Designing a minibinder against a Bacillota acyltransferase

A leucine on one of the target's helices lay at the center of this site, with tryptophans and arginines nearby. The target was an acyltransferase from Bacillota, and the binder was a helical miniprotein of 69 residues. All structures and outcomes here were computed rather than measured, so every statement about binding is a prediction from a modeled interface.

Target sequence: MEKLMRLYRINYIQKSQWGGIRNRLYSVLLNAENIKIGWNIHIDNINNIFIKRNVLINSWCKFITGGSPKDIAITIGENSFLGPNCLLTTVTHEIGNSDQRAGVNLYKSIKIDEGCWLGANVTVLPGVTIGKGCIVGAGSLVNKSLEENYMYAGVPARKIKYLGDK

Starting binder: SSLDEKIIEEYHEAFKKAYGDENITLREFSYVLINAEDILRENDPEEALEKLKEFFKTDEARELLEEIR

Co-folded model of the target and the binder:
Amino acid sequence: MEKLMRLYRINYIQKSQWGGIRNRLYSVLLNAENIKIGWNIHIDNINNIFIKRNVLINSWCKFITGGSPKDIAITIGENSFLGPNCLLTTVTHEIGNSDQRAGVNLYKSIKIDEGCWLGANVTVLPGVTIGKGCIVGAGSLVNKSLEENYMYAGVPARKIKYLGDK
Amino acid sequence: SSLDEKIIEEYHEAFKKAYGDENITLREFSYVLINAEDILRENDPEEALEKLKEFFKTDEARELLEEIR
Repeated sequence: MEKLMRLYRINYIQKSQWGGIRNRLYSVLLNAENIKIGWNIHIDNINNIFIKRNVLINSWCKFITGGSPKDIAITIGENSFLGPNCLLTTVTHEIGNSDQRAGVNLYKSIKIDEGCWLGANVTVLPGVTIGKGCIVGAGSLVNKSLEENYMYAGVPARKIKYLGDK
Repeated sequence: SSLDEKIIEEYHEAFKKAYGDENITLREFSYVLINAEDILRENDPEEALEKLKEFFKTDEARELLEEIR
């Protein structure tokens, strides 16, 4: 009996414990159904992050809101998939004098609309909206809003091809 | 799963008892528990609960609860 229970507990941890419990805790925390959250996620302030249903966020993603006001947010639309090690930041600065280029703090929301697929190591800058159904190639820098249903890639991200709306 | 939900409920009740506050919401507790995920990752559920009972008494756990409230 004890040996069987020990084997069950070890197997439970390896197969589902982190996936099931971790995803359930995040679903409660974010008020969102069927989300999957990878390891080593960094979230500055959970109250500035809105993740919708059926979202998958891979490991090492960072959501930087710093001292953003409550009305500044990062929103991830339903069915969107973030590859590992993506960086989303709402924080930037006005360009200051040559004595200190990082001037007054600025905060601008980020919105990833529904059905997007971001590859690994994508950086999204303050104020960007990624339109519905976009694919963003791995390693891209998204410094401007993206029109829906296109594939983008590069530093900075540039339109590659139309993907259709189906 | 129903097993995962039962484990979370057991941990939530343990946290309420350790903190002495029956009004701690599941959302508030989820925030505290996520910040102790190493305990969950490294231990089976029974061992994790015992370690979490000790964690729940720490200043760190209290600070996390205050932060999310």

At the start, the binder's I8 in helix 1 and S30, L33 and I34 in helix 2 surrounded that leucine, target L25. Farther along helix 2, E37 formed a salt bridge with target R22. Each candidate was made from the best design so far, called the working design, and compared with it. All replacements were in the binder.

1. L26G, I34K and L40V made binding far less likely, by the model. No reliable pose emerged. These helix 2 positions had rested on target V28, on L25 and Y26, and on W18, respectively. Shortening both leucines and putting a charge against a nonpolar patch could each have cost packing, and glycine also tends to weaken helices. The starting sequence remained the working design.

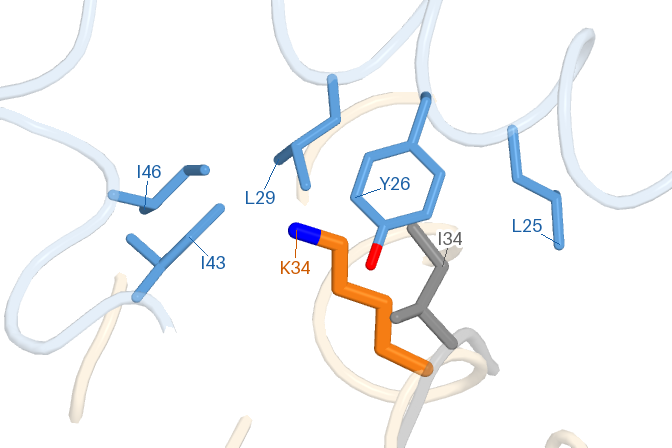
I34K, with the candidate laid onto the earlier pose near target L25, Y26 and L29; the old side chain is gray, the new one orange and target residues blue. Throughout, dashed lines are the polar contacts of just the one model drawn; only those that persist from model to model count as bonds in the text.

2. With E5R and E47M, computed binding went down, and the model could not place the binder with confidence. E5 in helix 1 had only grazed target R24, while E47 in helix 3 had no lasting contact. An arginine beside R24 may have brought repulsion, though its effect could not be separated from the methionine's. Neither was kept.

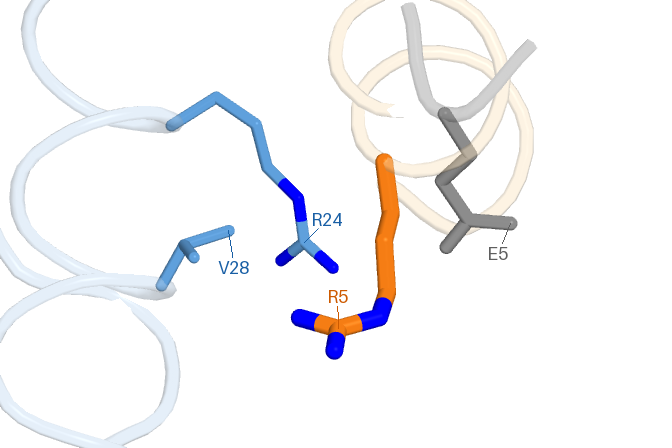
E5R, shown with target R24 and V28.

3. E5D, E46D and L52I left predicted binding about level. The pose moved, D5 formed a salt bridge with target R24, and binder P45 came to rest on target Q14. Positions 46 and 52 in helix 3 stayed clear of the target. The new contacts brought no net benefit, and the working design was unchanged.

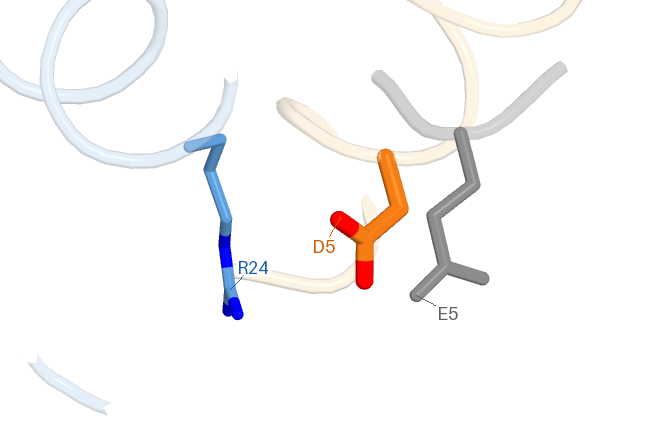
E5D, shown with target R24.

4. L26H and I34T were expected to make little difference. In a shifted pose, H26 only brushed target V28, where the leucine had packed, while T34 still lay against target L25 and Y26. Threonine is branched like isoleucine and retains a methyl group, which may explain how it held that place. The pair was not carried forward.

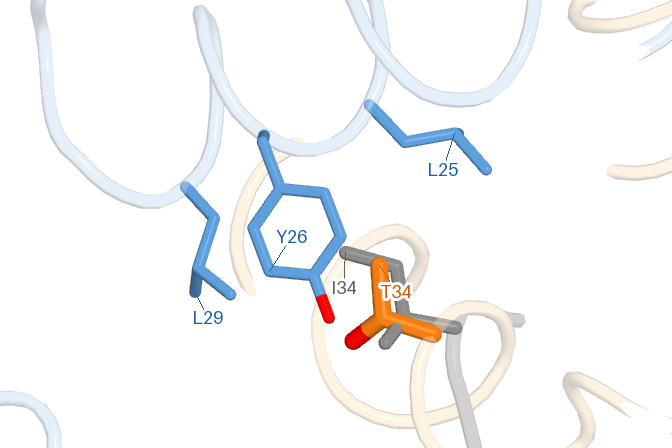
I34T beside target L25, Y26 and L29.

5. L3E and S30A raised computed binding. In helix 1, L3 had only skimmed target Y8, and E3 made no regular contact. In helix 2, A30 sat against target L25 as the serine had. Alanine favors helices and spares a hydroxyl from burial against leucine, which was a plausible benefit, although the two replacements were not tested apart. Both entered the working design.

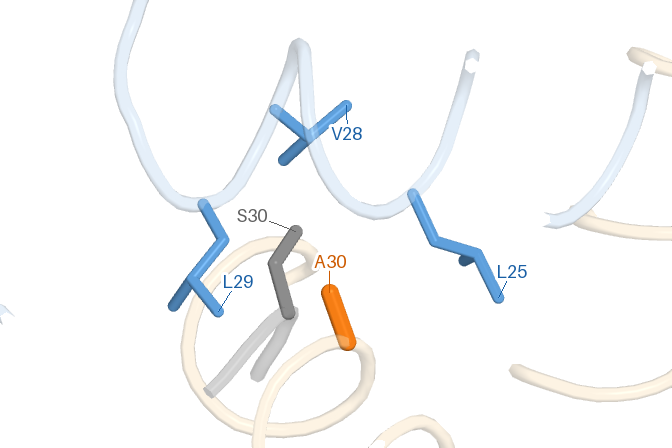
S30A among target L25, V28 and L29.

6. R27P, I34T and E46A were expected to hurt badly, and gave no dependable pose. Binder R27 had packed on target L29 and hydrogen-bonded to its backbone and to target N47. Proline cannot donate those bonds and disrupts helices. It was the likeliest cause, since T34 had been tolerated in candidate 4 and E46 had no settled contact to lose. All were dropped.

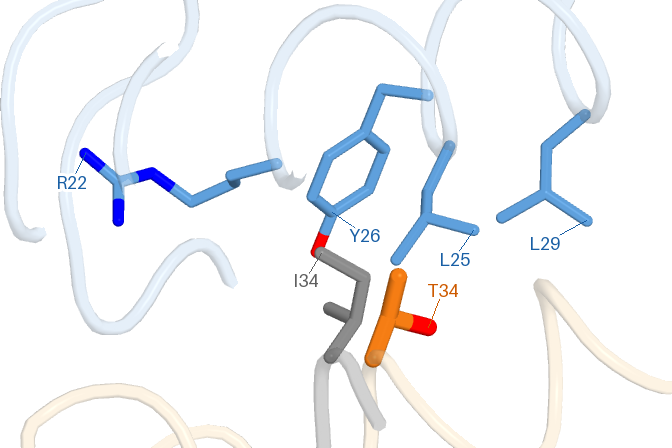
I34T with target R22, L25, Y26 and L29.

7. E5D and I68V made the design less likely to bind, by the model. In the working design, E5 now both packed against target R24 and formed a salt bridge with it; the shorter D5 kept only the bridge. In helix 4, a glancing contact with target I46 gave way to one with L29. Lost packing may have outweighed a new hydrogen bond from the binder's L40 backbone to target Q14. The working design stood.

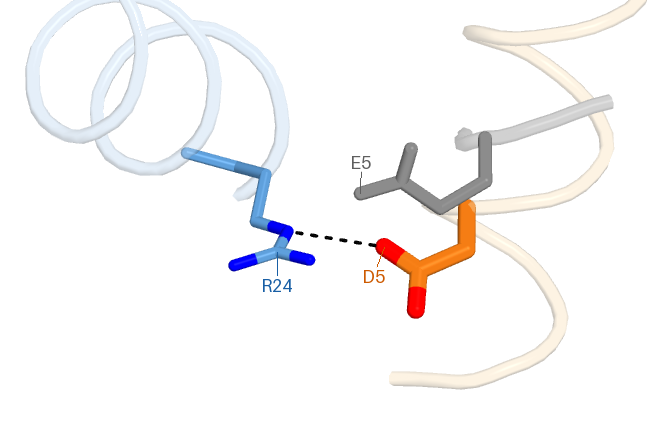
E5D next to target R24.

8. After E10D, N43L and I68E, computed binding fell sharply. No pose was trustworthy. E10 in helix 1 had made no persistent contact, while loop residue N43 and helix 4 residue I68 had only brushed target Q14 and I46. Such slight contacts did not explain the drop, though a charge at 68 might have disturbed the binder's own packing. The candidate was discarded.

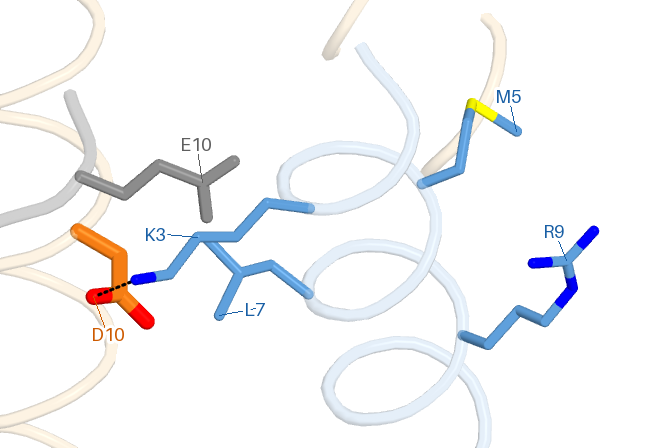
E10D near target K3, M5, L7 and R9.

9. E10F, D38E and L49F sent computed binding sharply up. None of these positions had held a steady contact before. In a shifted pose, F10 in helix 1 packed against target M1, L4, M5 and I10, and F49 in helix 3 against target M1 and Y12; E38 in helix 2 stayed clear. Binder I7 and Y11 also reached target I13, with Y11 hydrogen-bonding to its backbone, while binder E37 and R41 lost hydrogen bonds to target N40. The rings probably helped by burying the target's greasy N-terminal patch, though neither was added alone. All three replacements joined the working design.

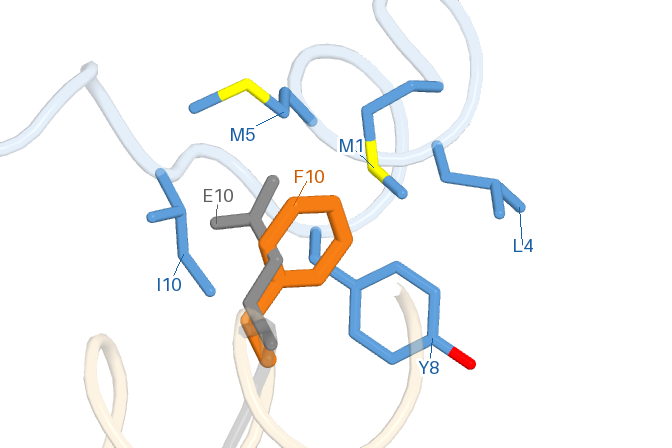
E10F, with the old binder laid onto the new pose, among target M1, L4, M5, Y8 and I10.

10. A30Q and R41I were predicted to hurt greatly, leaving no convincing pose. A30 had fitted against target L25, and R41 in helix 2 had lain on target W39. Glutamine may have been too large and polar for the first spot, and isoleucine lacks the reach and charge that suit arginine to a tryptophan ring. Neither was retained.

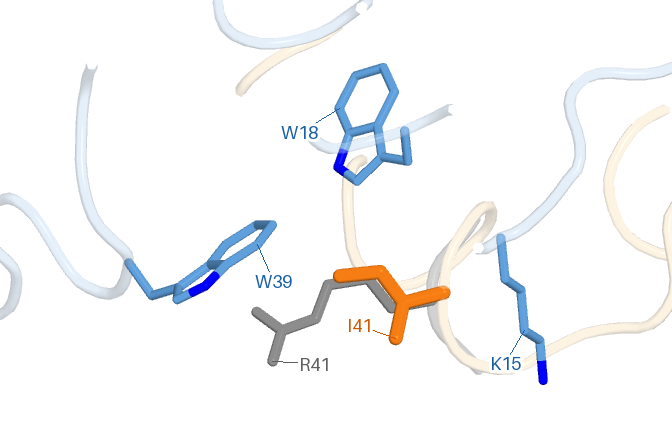
R41I, with the candidate laid onto the earlier pose, near target K15, W18 and W39.

11. With R27Y, I34T and F49Y, the model rated binding much less likely. Y27 still packed on target L29 but lost the backbone hydrogen bond, T34 kept the isoleucine's partners, and Y49 came away from target M1 and Y12. Binder A14 also left target M1, and binder E37 lost its hydrogen bond to target W18, although R41 regained one to target N40. Losses at both ends of the site probably added up. The working design stayed.

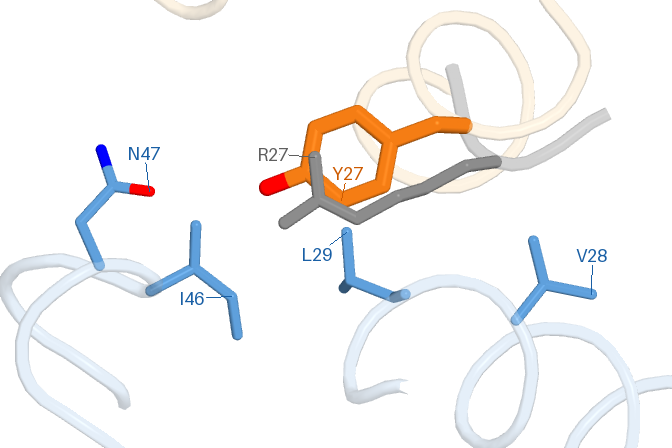
R27Y beside target V28, L29, I46 and N47.

12. E5D, L40F and R41K brought a steep fall in computed binding. D5 kept the salt bridge to target R24. F40 stayed on target W18 but traded I13 for L25 and W39, while K41 left W39 and only grazed target N40. As the pose moved, binder I7 lost target I13, F10 lost target I10, and Y11 lost its backbone partner. The bulkier ring may have levered helix 1 out of place. The set was rejected.

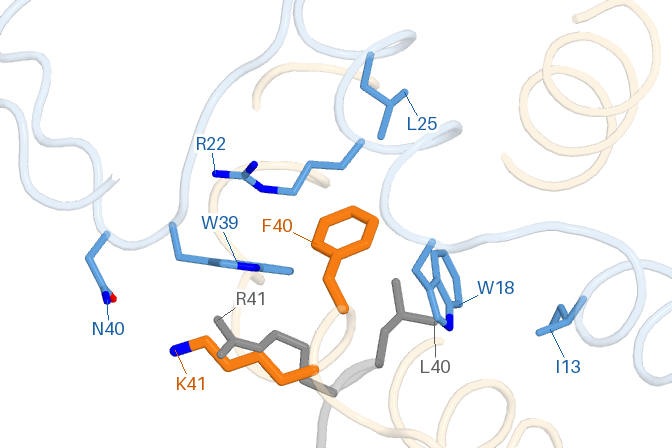
L40F and R41K with target I13, W18, R22, L25, W39 and N40.

13. R27Q, L40F and K53P were expected to hurt severely. Q27 preserved both the packing and the backbone hydrogen bond at target L29, but F40 again lost target I13. The pose shifted, pulling binder I7 off target I13 and F10 off target L4 and I10. P53 made no stable contact, yet could have distorted helix 3. The ring and the proline therefore seemed likelier causes than the glutamine. None was kept.

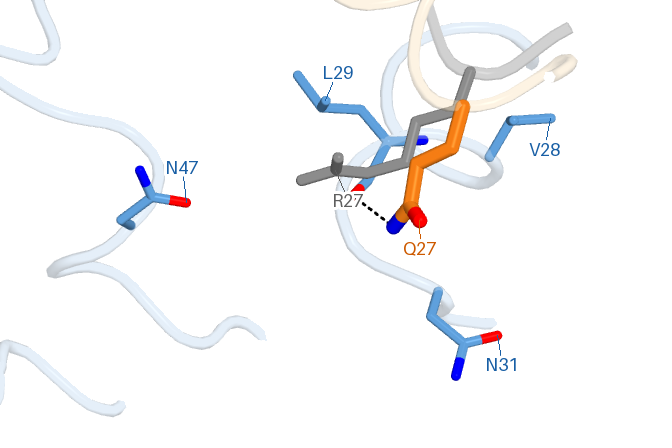
R27Q beside target V28, L29, N31 and N47.

14. A14V, A30W and E46W made predicted binding much weaker, with no credible pose. The alanines had sat against target M1 and L25, where larger side chains, tryptophan especially, may not have fitted. E46 had packed on target Y12 close to the like-charged target E2, but any benefit from removing that charge was hidden. The working design was left as it was.

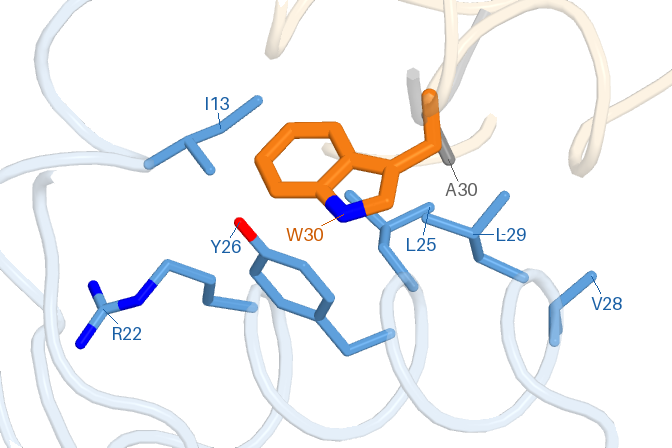
A30W among target I13, R22, L25, Y26, V28 and L29.

15. Computed binding dropped heavily with E3F and E5D. E3 had only skimmed target Q17, whereas F3 packed on target L7, Y8 and N11; D5 still paired with target R24. The binder shifted, and R27 gained a hydrogen bond to target N47, but the contacts of I7, F10 and Y11 with target I13, I10 and the I13 backbone were lost. The new ring may have drawn helix 1 toward a competing patch. Both replacements were set aside.

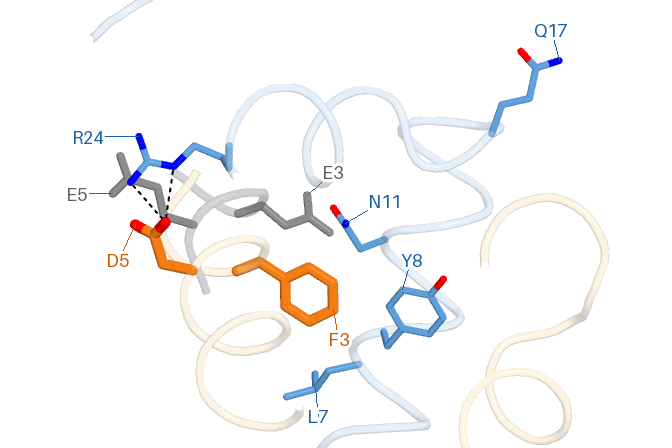
E3F and E5D with target L7, Y8, N11, Q17 and R24.

16. E37L, E46D and F49Y left the design far less likely to bind, by the model. E37 had packed among target W18, R22 and W39, with a hydrogen bond to W18 and a salt bridge to R22; L37 merely packed on R22. D46 left target Y12, and Y49 exchanged target M1 and Y12 for M5. The pose changed and helix 1 again lost contacts at target I10 and I13. Removing the carboxylate probably contributed, as may the added hydroxyl at 49. Nothing was carried forward.

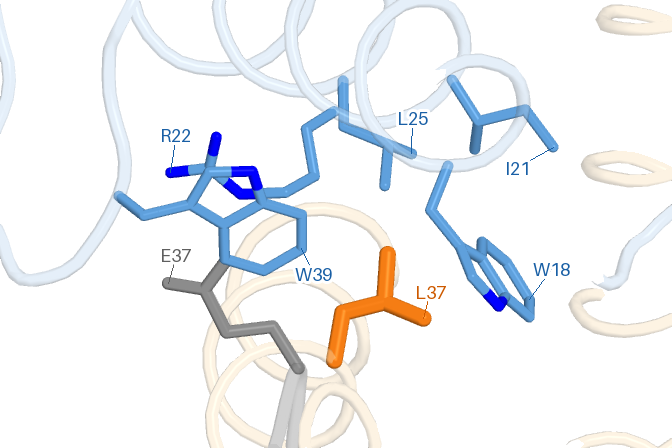
L37 replacing E37 among target W18, I21, R22, L25 and W39.

17. A30L and E37Q were expected to do substantial harm, and the model found no secure pose. Leucine matched the nonpolar character of target L25 but may have been too bulky at position 30. Glutamine kept the shape of E37 while removing the charge that paired with target R22. Either could have been responsible, and both were dropped.

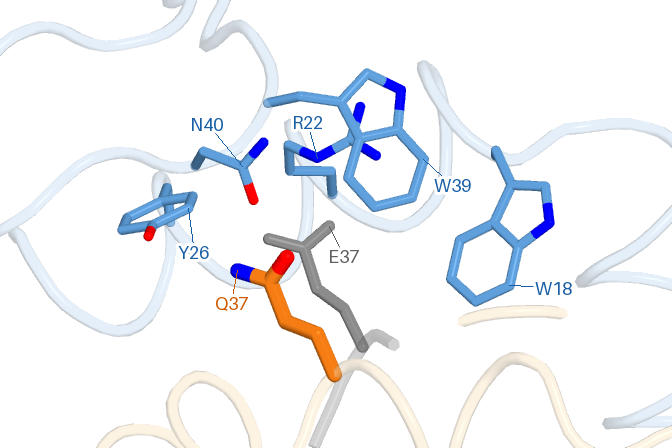
E37Q with target W18, R22, Y26, W39 and N40.

18. K6M, F10L and Y11I lowered computed binding by a wide margin. In the shifted pose, none of these helix 1 positions held on to the target. K6 had only brushed target I10, but F10 had covered the N-terminal patch and Y11 had gripped target I13. Binder A14 also lost target M1, and L33 and E37 lost interactions with target W18. Smaller aliphatic side chains apparently could not stand in for the rings. The working design was retained.

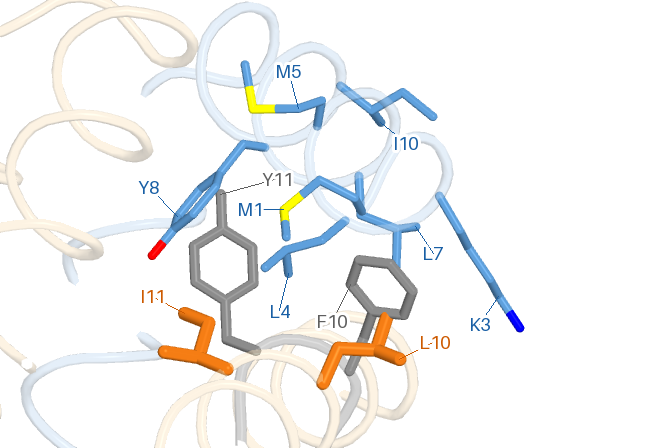
F10L and Y11I near target M1, K3, L4, M5, L7, Y8 and I10.

The best design overall was candidate 9, carrying L3E, E10F, S30A, D38E and L49F. It had a confidently modeled interface and was predicted to bind far better than the start.

Final binder: SSEDEKIIEFYHEAFKKAYGDENITLREFAYVLINAEEILRENDPEEAFEKLKEFFKTDEARELLEEIR

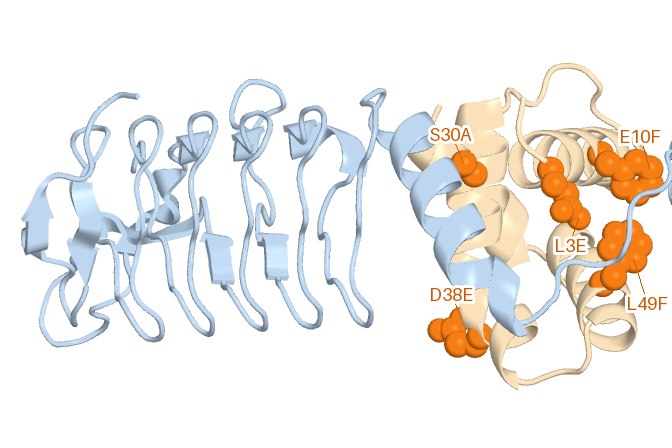
The whole final complex, with the target pale blue, the binder pale orange and the side chains that differ from the start as orange spheres.

The predictions favored a binder that covered both the target's N-terminal patch and the helix around L25. At the patch, they favored phenylalanines at binder positions 10 and 49, against target M1, L4, M5, I10 and Y12, with binder I7, Y11 and L40 holding target I13. Around target L25, they favored nonpolar side chains at 8, 33 and 34 and a small residue, alanine, at 30. Threonine at 34 was tolerated in the starting background.

At the polar edges, the favored design had glutamate at 37 for target R22 and W18, an acidic residue at 5 for target R24, arginine at 41 against target W39, and a hydrogen-bond donor at 27 for the target L29 backbone.

The predictions disfavored candidates with bulk at 30, phenylalanine at 3 or 40, tyrosine at 49, an uncharged residue at 37, lysine at 34, or proline or glycine within helices. Since replacements always came in groups, each preference was an inference. Across the candidates, the model favored added packing that preserved the hold on target I10 and I13, and new contacts elsewhere did not make up for losing it.